Designing a nanobody against phosphinothricin acetyltransferase

The target was phosphinothricin acetyltransferase from Cellulomonadaceae. The site on it combined a helix, a strand tryptophan and a neighbouring loop rich in proline and arginine.

Target sequence: MDTDDTPHTHDPALQTDDGYVVRPATGDDLPGVAAVYAHYVAESTATFEEVAPGIEFWRERHASTLAQGWPFLVAVDADDVVVGYAYVGWWRPRPAYRFTVETSIYVAADVAGHGLGRRLLEPVLDSAAAAGAREAVAVISSGASPASRRLHESLGFEAVGVLTGVGVKRGEVLDTAILQKHLRAP

Starting nanobody sequence: EVQLVESGGGLVQPGGSLRLSCTTSTSLSNLLVMGWYRQAPGKQRELVASIWDGGVTDYADSMKGRFTISRDNARNTVFLEMNNLTTEDTAVYYCNALKEIGYNILRAYWGQGTQVTVSS

Modelled complex:
Amino acid sequence: MDTDDTPHTHDPALQTDDGYVVRPATGDDLPGVAAVYAHYVAESTATFEEVAPGIEFWRERHASTLAQGWPFLVAVDADDVVVGYAYVGWWRPRPAYRFTVETSIYVAADVAGHGLGRRLLEPVLDSAAAAGAREAVAVISSGASPASRRLHESLGFEAVGVLTGVGVKRGEVLDTAILQKHLRAP
Amino acid sequence: EVQLVESGGGLVQPGGSLRLSCTTSTSLSNLLVMGWYRQAPGKQRELVASIWDGGVTDYADSMKGRFTISRDNARNTVFLEMNNLTTEDTAVYYCNALKEIGYNILRAYWGQGTQVTVSS
Repeated sequence: MDTDDTPHTHDPALQTDDGYVVRPATGDDLPGVAAVYAHYVAESTATFEEVAPGIEFWRERHASTLAQGWPFLVAVDADDVVVGYAYVGWWRPRPAYRFTVETSIYVAADVAGHGLGRRLLEPVLDSAAAAGAREAVAVISSGASPASRRLHESLGFEAVGVLTGVGVKRGEVLDTAILQKHLRAP
Repeated sequence: EVQLVESGGGLVQPGGSLRLSCTTSTSLSNLLVMGWYRQAPGKQRELVASIWDGGVTDYADSMKGRFTISRDNARNTVFLEMNNLTTEDTAVYYCNALKEIGYNILRAYWGQGTQVTVSS
């Protein structure tokens, strides 16, 4: 969300004084990460998952993200409660794709107006590029809020195409938008 | 279920060379990618080099030209050849592996690490 026009020219991860902090995830954050995602699984078509993954899935995802060399960030409130997360992973686990990452980002619906999406996604992309990623892909359900697409476009993603009718959830036929950003490591 | 055992660390003078080995308890063809990471005192763990099943290799920019990763499938072993070492290369070196255990699910395995010390 970009309702807060905080300048970012020299301080891309500048913490605003709104009580939220963006920082690397630890193992203790993973139940909170799971809870954020589980809400979207149960209550939306922003993800095609039908059953929320358990804590062991998140432990594996966190460990493998770090072992790939990529960041995994959380946004937490003043009580250290997770309200959002972002990370990247290889687009596909094949050597030809080893420089291409896919973004994953979710922010709790009730924390709008604080720019947490950008505060999570921009540092994740910067860190991935520094670690050698050359391309980033976002895969966005037609059931996701328009803010998700606007966030990615504001960070330089461009639409590549739409896969129409490829998903079905909650009685809805869903499309998948594919967006791509060229990460520059000259 | 996959065990990784590093060896070959030790003390070496600046400008010297060292060869690290990482032996796995499984065939290397069961692993998607193996790598070497290092962690210097007070610093974050960082990627040094990786080698994929099929032999494709990658290096951190700072290691290019000095370090070479390779594999010996018959011995289930991955090597890191380190040349022109400096005191900045002093760290614990960790072998890791990623195994694909389901659709888009990767499991990470780590060795216990081997110390490399570059000192005159």

The target's helical patch ran from Phe57 to Gln68, the strand supplied Trp90, and the loop presented Pro93, Arg94, Pro95, Arg98 and Phe99. The binder met this surface with its variable loops, CDR1, CDR2 and CDR3, and part of its framework. Numbering is sequential along each chain and follows no antibody scheme.

Every effect on binding described here was a computed judgment of a predicted structure, with nothing measured. Each variant was compared with the parent sequence, meaning the best design up to that point.

The first variant combined Leu32Met in CDR1 with Leu106Arg in CDR3. Leu32 had rested on target Pro93, and Leu106 on target Gln68 and Trp90. By the score it was far inferior, and it was dropped. The binder could not be placed reliably. A charge may have been unwelcome beside Trp90, but the two changes were not separated.

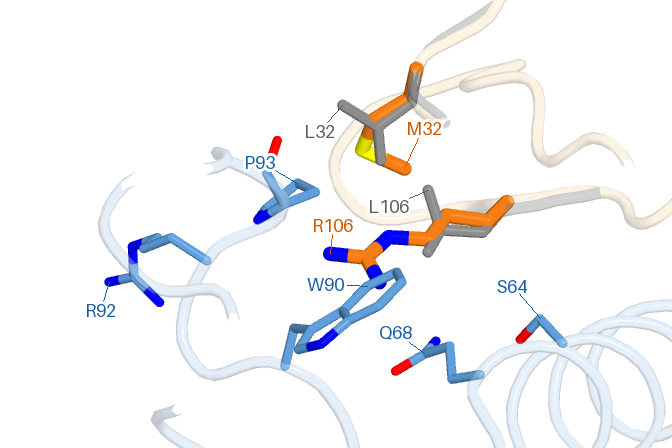
Leu106Arg and Leu32Met are overlaid on the parent's pose near target Gln68, Trp90 and Pro93, with old side chains gray, new ones orange and target residues blue. Throughout, dashed lines are the polar contacts of just the one model drawn; some don't hold up in repeat predictions, and the text doesn't count them.

Next came Leu106Gln and Arg107Asn, replacing the same leucine and a CDR3 arginine that formed a salt bridge with target Glu60. This pair was also far inferior and was discarded. Its position on the target was uncertain, so the loss of a nonpolar contact or of a charge pair remained only a possible cause.

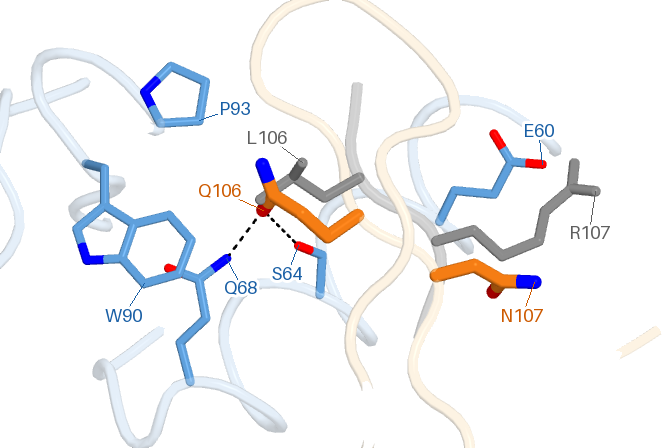
Leu106Gln and Arg107Asn are shown with target Glu60, Gln68 and Trp90.

Trp52Ile altered a CDR2 residue lying against target Trp90, Arg94, Pro95 and Arg98, while Ile101Lys altered a CDR3 residue that grazed target Glu60. The score put this variant far below the parent sequence. No dependable arrangement emerged. Isoleucine probably could not cover the surface spanned by tryptophan's broad ring, although the lysine may have contributed.

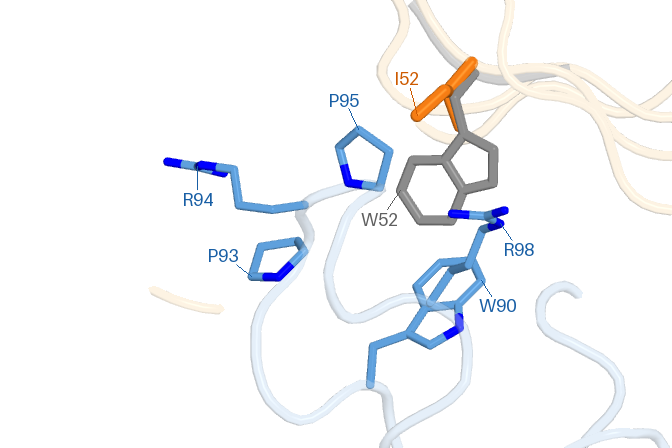
Trp52Ile is overlaid on the parent's pose beside target Trp90, Arg94, Pro95 and Arg98.

Leu31Phe was paired with Asp58Phe. Leu31 in CDR1 had no consistent partner, whereas Asp58 in CDR2 touched target Phe99 and formed a salt bridge with target Arg98. The result was about level by the score, so the parent sequence stayed. Phe31 remained unengaged, Phe58 lay against target Arg98, Phe99, Ala131 and Gly132, and framework Tyr37 gained a hydrogen bond to the backbone of target Gly69. The added contacts may have offset the lost salt bridge.

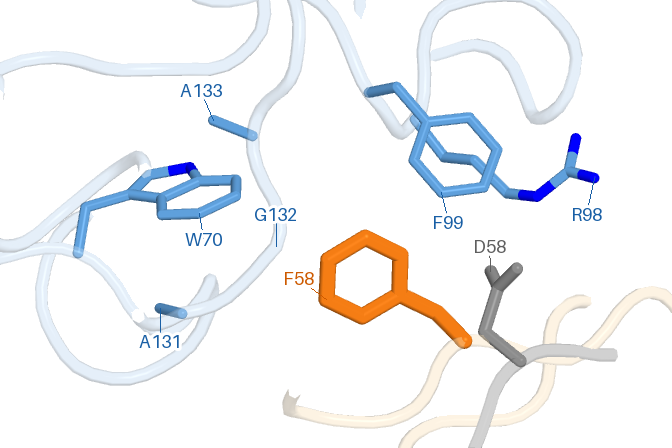
Asp58Phe is shown with target Arg98, Phe99, Ala131 and Gly132.

Asp58Glu lengthened that acidic side chain, and Tyr103Trp enlarged a CDR3 residue that brushed target Arg92. The variant proved inferior by the score and was set aside. Glu58 kept the aspartate's contacts, including the salt bridge, and Trp103 found no lasting partner. These small differences did not clearly explain the decline.

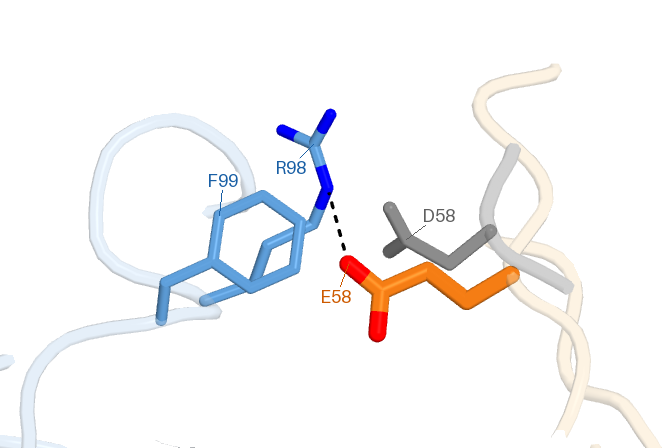
Asp58Glu appears beside target Arg98 and Phe99.

Ile105Arg, made alone, changed a CDR3 residue with no stable contact with the target. It was superior by the score and entered the parent sequence. The arginine lay against target Phe57 and formed a salt bridge with target Glu60. It likely suited this part of the helix because its long side chain could meet an aromatic ring while bringing a positive charge to the nearby carboxylate.

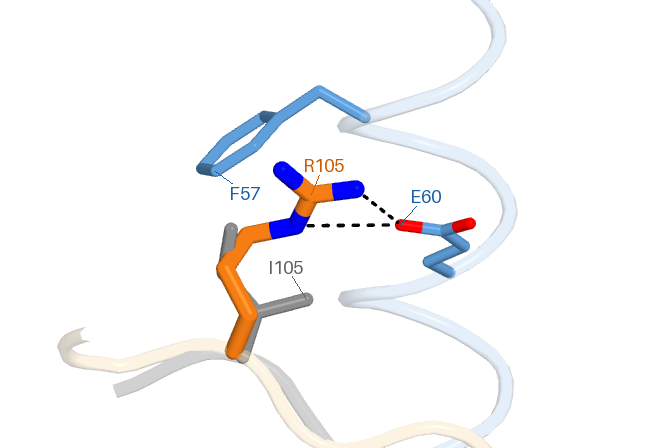
Ile105Arg is shown with target Phe57 and Glu60.

Asp58Phe then returned with Arg105Tyr, replacing the binder's salt-bridge partners for target Arg98 and Glu60. Against the new parent sequence this was inferior, and it was not kept. Phe58 touched target Arg98, Phe99 and Gly132, while Tyr105 met Glu60 without pairing charges. Binder Tyr37 and Thr57 gained contacts, but binder Asn104 lost its backbone hydrogen bond to target Arg61. Since Phe58 had seemed tolerable earlier, losing the arginine was the likelier cause.

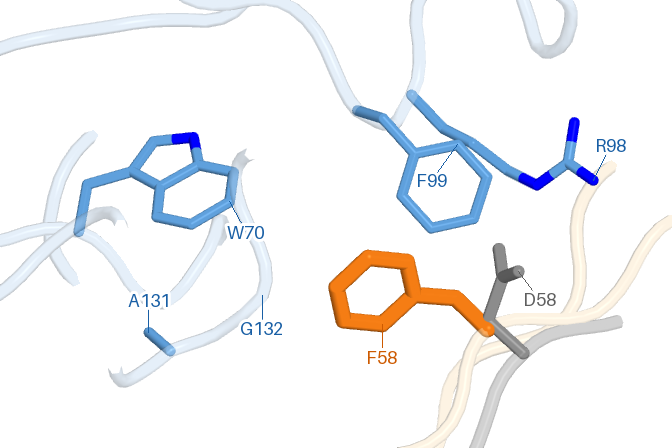
Asp58Phe is drawn among target Trp70, Arg98, Phe99 and Gly132.

Asp58Asn removed the charge facing target Arg98, and Lys99Glu reversed the charge of a CDR3 residue with no regular target contact. The score rated the pair superior, and both changes joined Arg105 in the parent sequence. Asn58 only skimmed target Arg98 and Phe99, binder Glu99 stayed unengaged, and binder Tyr37 settled against target Gly69. The contacts offered no clear explanation, and neither change could be credited alone. The salt bridge at binder position 58 was evidently dispensable here.

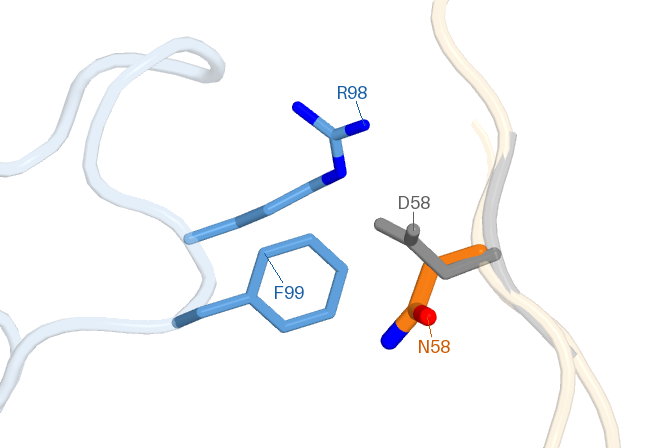
Asp58Asn is shown beside target Arg98 and Phe99.

Trp52Ile was next combined with Leu98Trp. Binder Trp52 had covered target Trp90 and the adjoining loop, and Leu98 in CDR3 had nestled among target Ser64, Ala67, Gln68 and Trp90. This variant was far inferior by the score and was rejected. It yielded no trustworthy placement. Shrinking one central side chain may have left a gap, and enlarging the other may have crowded the helix.

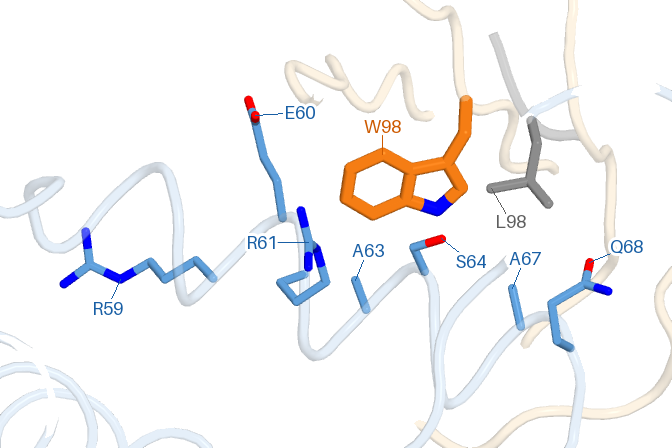
Leu98Trp appears with target Ser64, Ala67 and Gln68.

Thr57Arg replaced a CDR2 residue at the fringe of target Arg98, and Leu106Tyr replaced a leucine that now sat on target Trp90 and Pro93. The score was essentially unchanged, and the parent sequence was retained. Arg57 remained peripheral, Tyr106 kept the leucine's partners and reached target Ser64, and binder Glu100 gained contact with Pro93. Position 106 apparently had room for an aromatic ring.

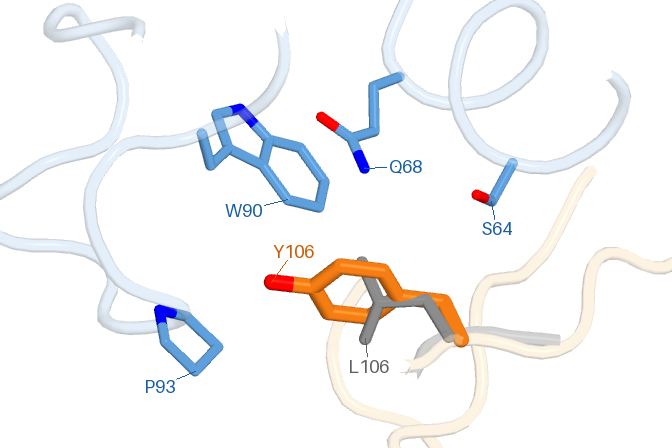
Leu106Tyr is shown with target Ser64, Trp90 and Pro93.

Glu100Asp shortened the CDR3 side chain that formed a salt bridge with target Arg94, while Arg105Leu removed the arginine facing target Phe57 and Glu60. Together they were far inferior by the score, and neither was kept. Asp100 merely brushed target Pro93, Leu105 touched target Phe57 and Arg61, and binder Tyr37, Leu98 and Leu106 lost some packing. Both salt bridges were gone, plausibly because aspartate lacked the reach and leucine the charge.

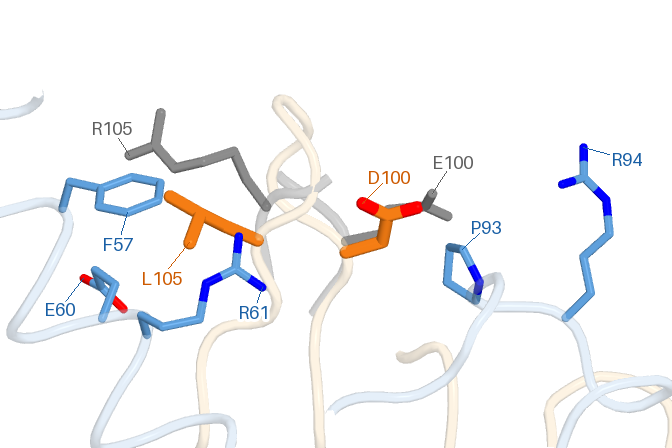
Arg105Leu and Glu100Asp are drawn with target Phe57, Glu60, Arg61, Pro93 and Arg94.

Val56Thr added a hydroxyl to a CDR2 position resting on target Pro95 and Arg98, and Arg105Asn again replaced the partner of target Phe57 and Glu60. The outcome was far inferior, leaving the parent sequence in place. Thr56 kept the valine's contacts, but Asn105 lost the salt bridge and only grazed target Phe57 and Arg61. That loss probably mattered, despite new packing by binder Asn58 and Arg107, though a cost from threonine could not be excluded.

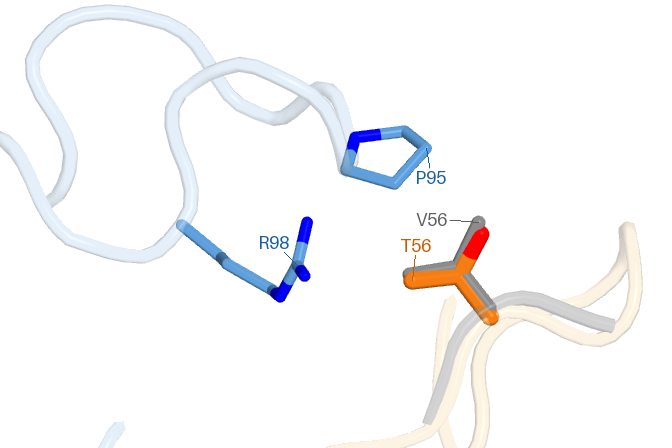
Val56Thr is shown against target Pro95 and Arg98.

Leu98Tyr put a ring in place of the binder leucine between the target's helix and Trp90, and Arg105Lys offered target Glu60 a different positive group. By the score this variant was far inferior, and it went no further. The prediction gave no reliable binding arrangement. Tyrosine may have fitted poorly, and whether lysine could stand in for arginine remained open.

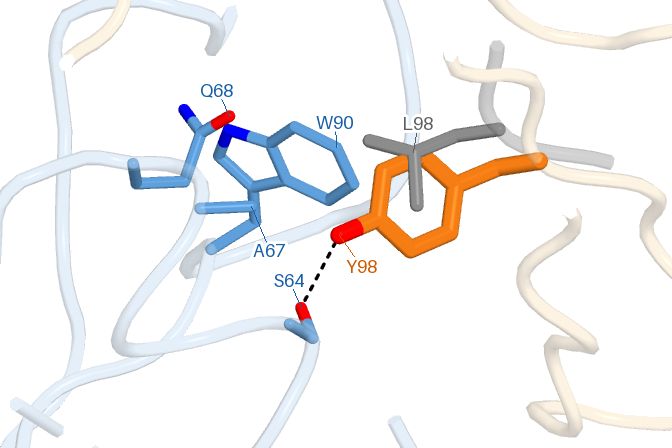
Leu98Tyr appears among target Ser64, Ala67, Gln68 and Trp90.

Val56Leu alone slightly enlarged the binder side chain on target Pro95 and Arg98. It scored as far inferior, so valine stayed. Leucine touched the same residues and binder Asn58 gained contact with target Phe99, but binder Arg105 came away from target Phe57. The local contacts did not explain so large a drop, though the extra bulk may have shifted how the nanobody sat.

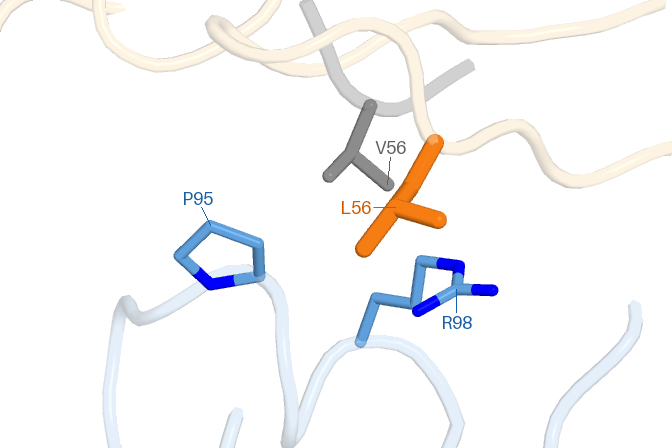
Val56Leu is drawn with target Pro95 and Arg98.

Leu98Met, also made alone, replaced the branched binder side chain touching target Ser64, Ala67, Gln68 and Trp90 with a flexible, unbranched one. The score placed it far below the parent sequence. Methionine kept Ser64 and Ala67 but lost Gln68 and Trp90. Binder Tyr37 also lost its packing against target Gly69, and binder Asn96 its hydrogen bond to the backbone of target Ala67. This suggested that leucine's shape mattered as well as its hydrophobicity.

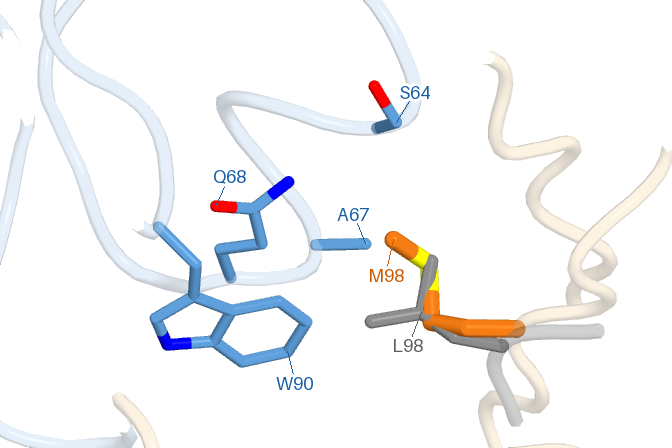
Leu98Met is shown with target Ser64, Ala67, Gln68 and Trp90.

Leu106Pro changed the CDR3 residue lying on target Trp90 and Pro93. It was far inferior by the score and was not adopted. Proline touched target Ser64 and Trp90, binder Leu32 moved from Pro93 to Trp90, and binder Tyr103 engaged target Arg92 and Pro93. Meanwhile binder Asn96 and Leu98 lost hold of target Ala67. Proline restricts the backbone and lacks an amide hydrogen, so it may have reshaped the loop.

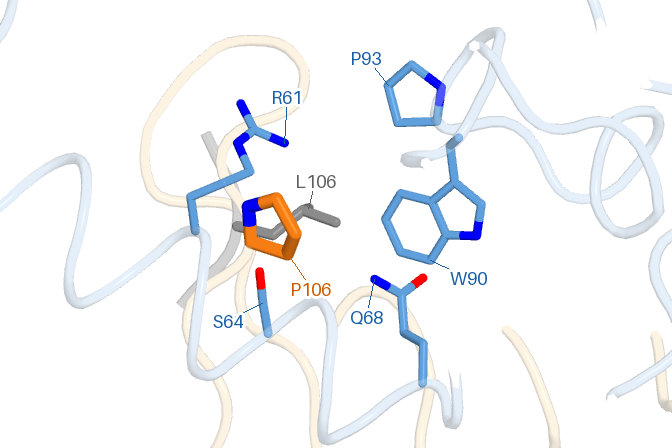
Leu106Pro appears beside target Ser64, Trp90 and Pro93.

The best design overall carried Asp58Asn, Lys99Glu and Ile105Arg. It was far superior to the start by the score, and its interface was predicted with moderate confidence.

Final nanobody sequence: EVQLVESGGGLVQPGGSLRLSCTTSTSLSNLLVMGWYRQAPGKQRELVASIWDGGVTNYADSMKGRFTISRDNARNTVFLEMNNLTTEDTAVYYCNALEEIGYNRLRAYWGQGTQVTVSS

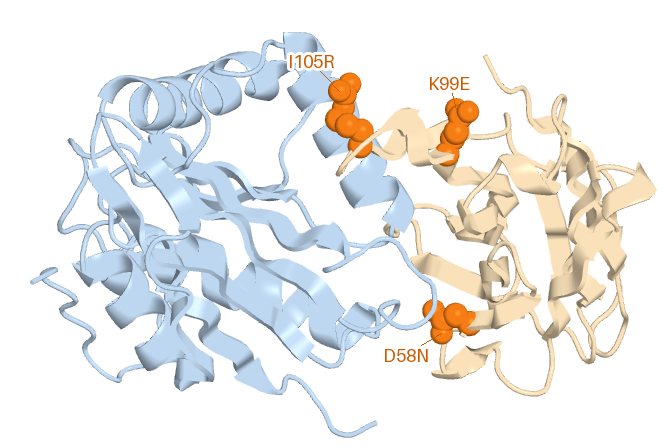
The whole final complex is shown with the target pale blue, the binder pale orange and the side chains from Asp58Asn, Lys99Glu and Ile105Arg as orange spheres.

For this target, the predictions favored a closely fitted nonpolar centre. Binder Trp52 spread a broad ring across target Trp90 and the loop, compact Val56 met target Pro95 and Arg98, and branched Leu98 linked the target's helix to Trp90. Binder position 106 suited leucine and appeared to tolerate tyrosine. Binder Leu32, Val33, Tyr37, Asn96, Asn104, Ala108 and Trp110 supplied further packing and hydrogen bonds, though none was tested alone.

Around that centre, the predictions favored long charged side chains: most clearly binder Arg105 against target Phe57 and Glu60, and probably binder Glu100 against target Arg94. Binder position 58 needed no charge, with asparagine favored in company with Glu99. The predictions disfavored leucine at binder position 56, methionine at 98 and proline at 106. On the less direct evidence of paired changes, they also argued against shrinking Trp52, placing aromatic rings at 98, putting arginine or glutamine at 106, or giving up Arg105.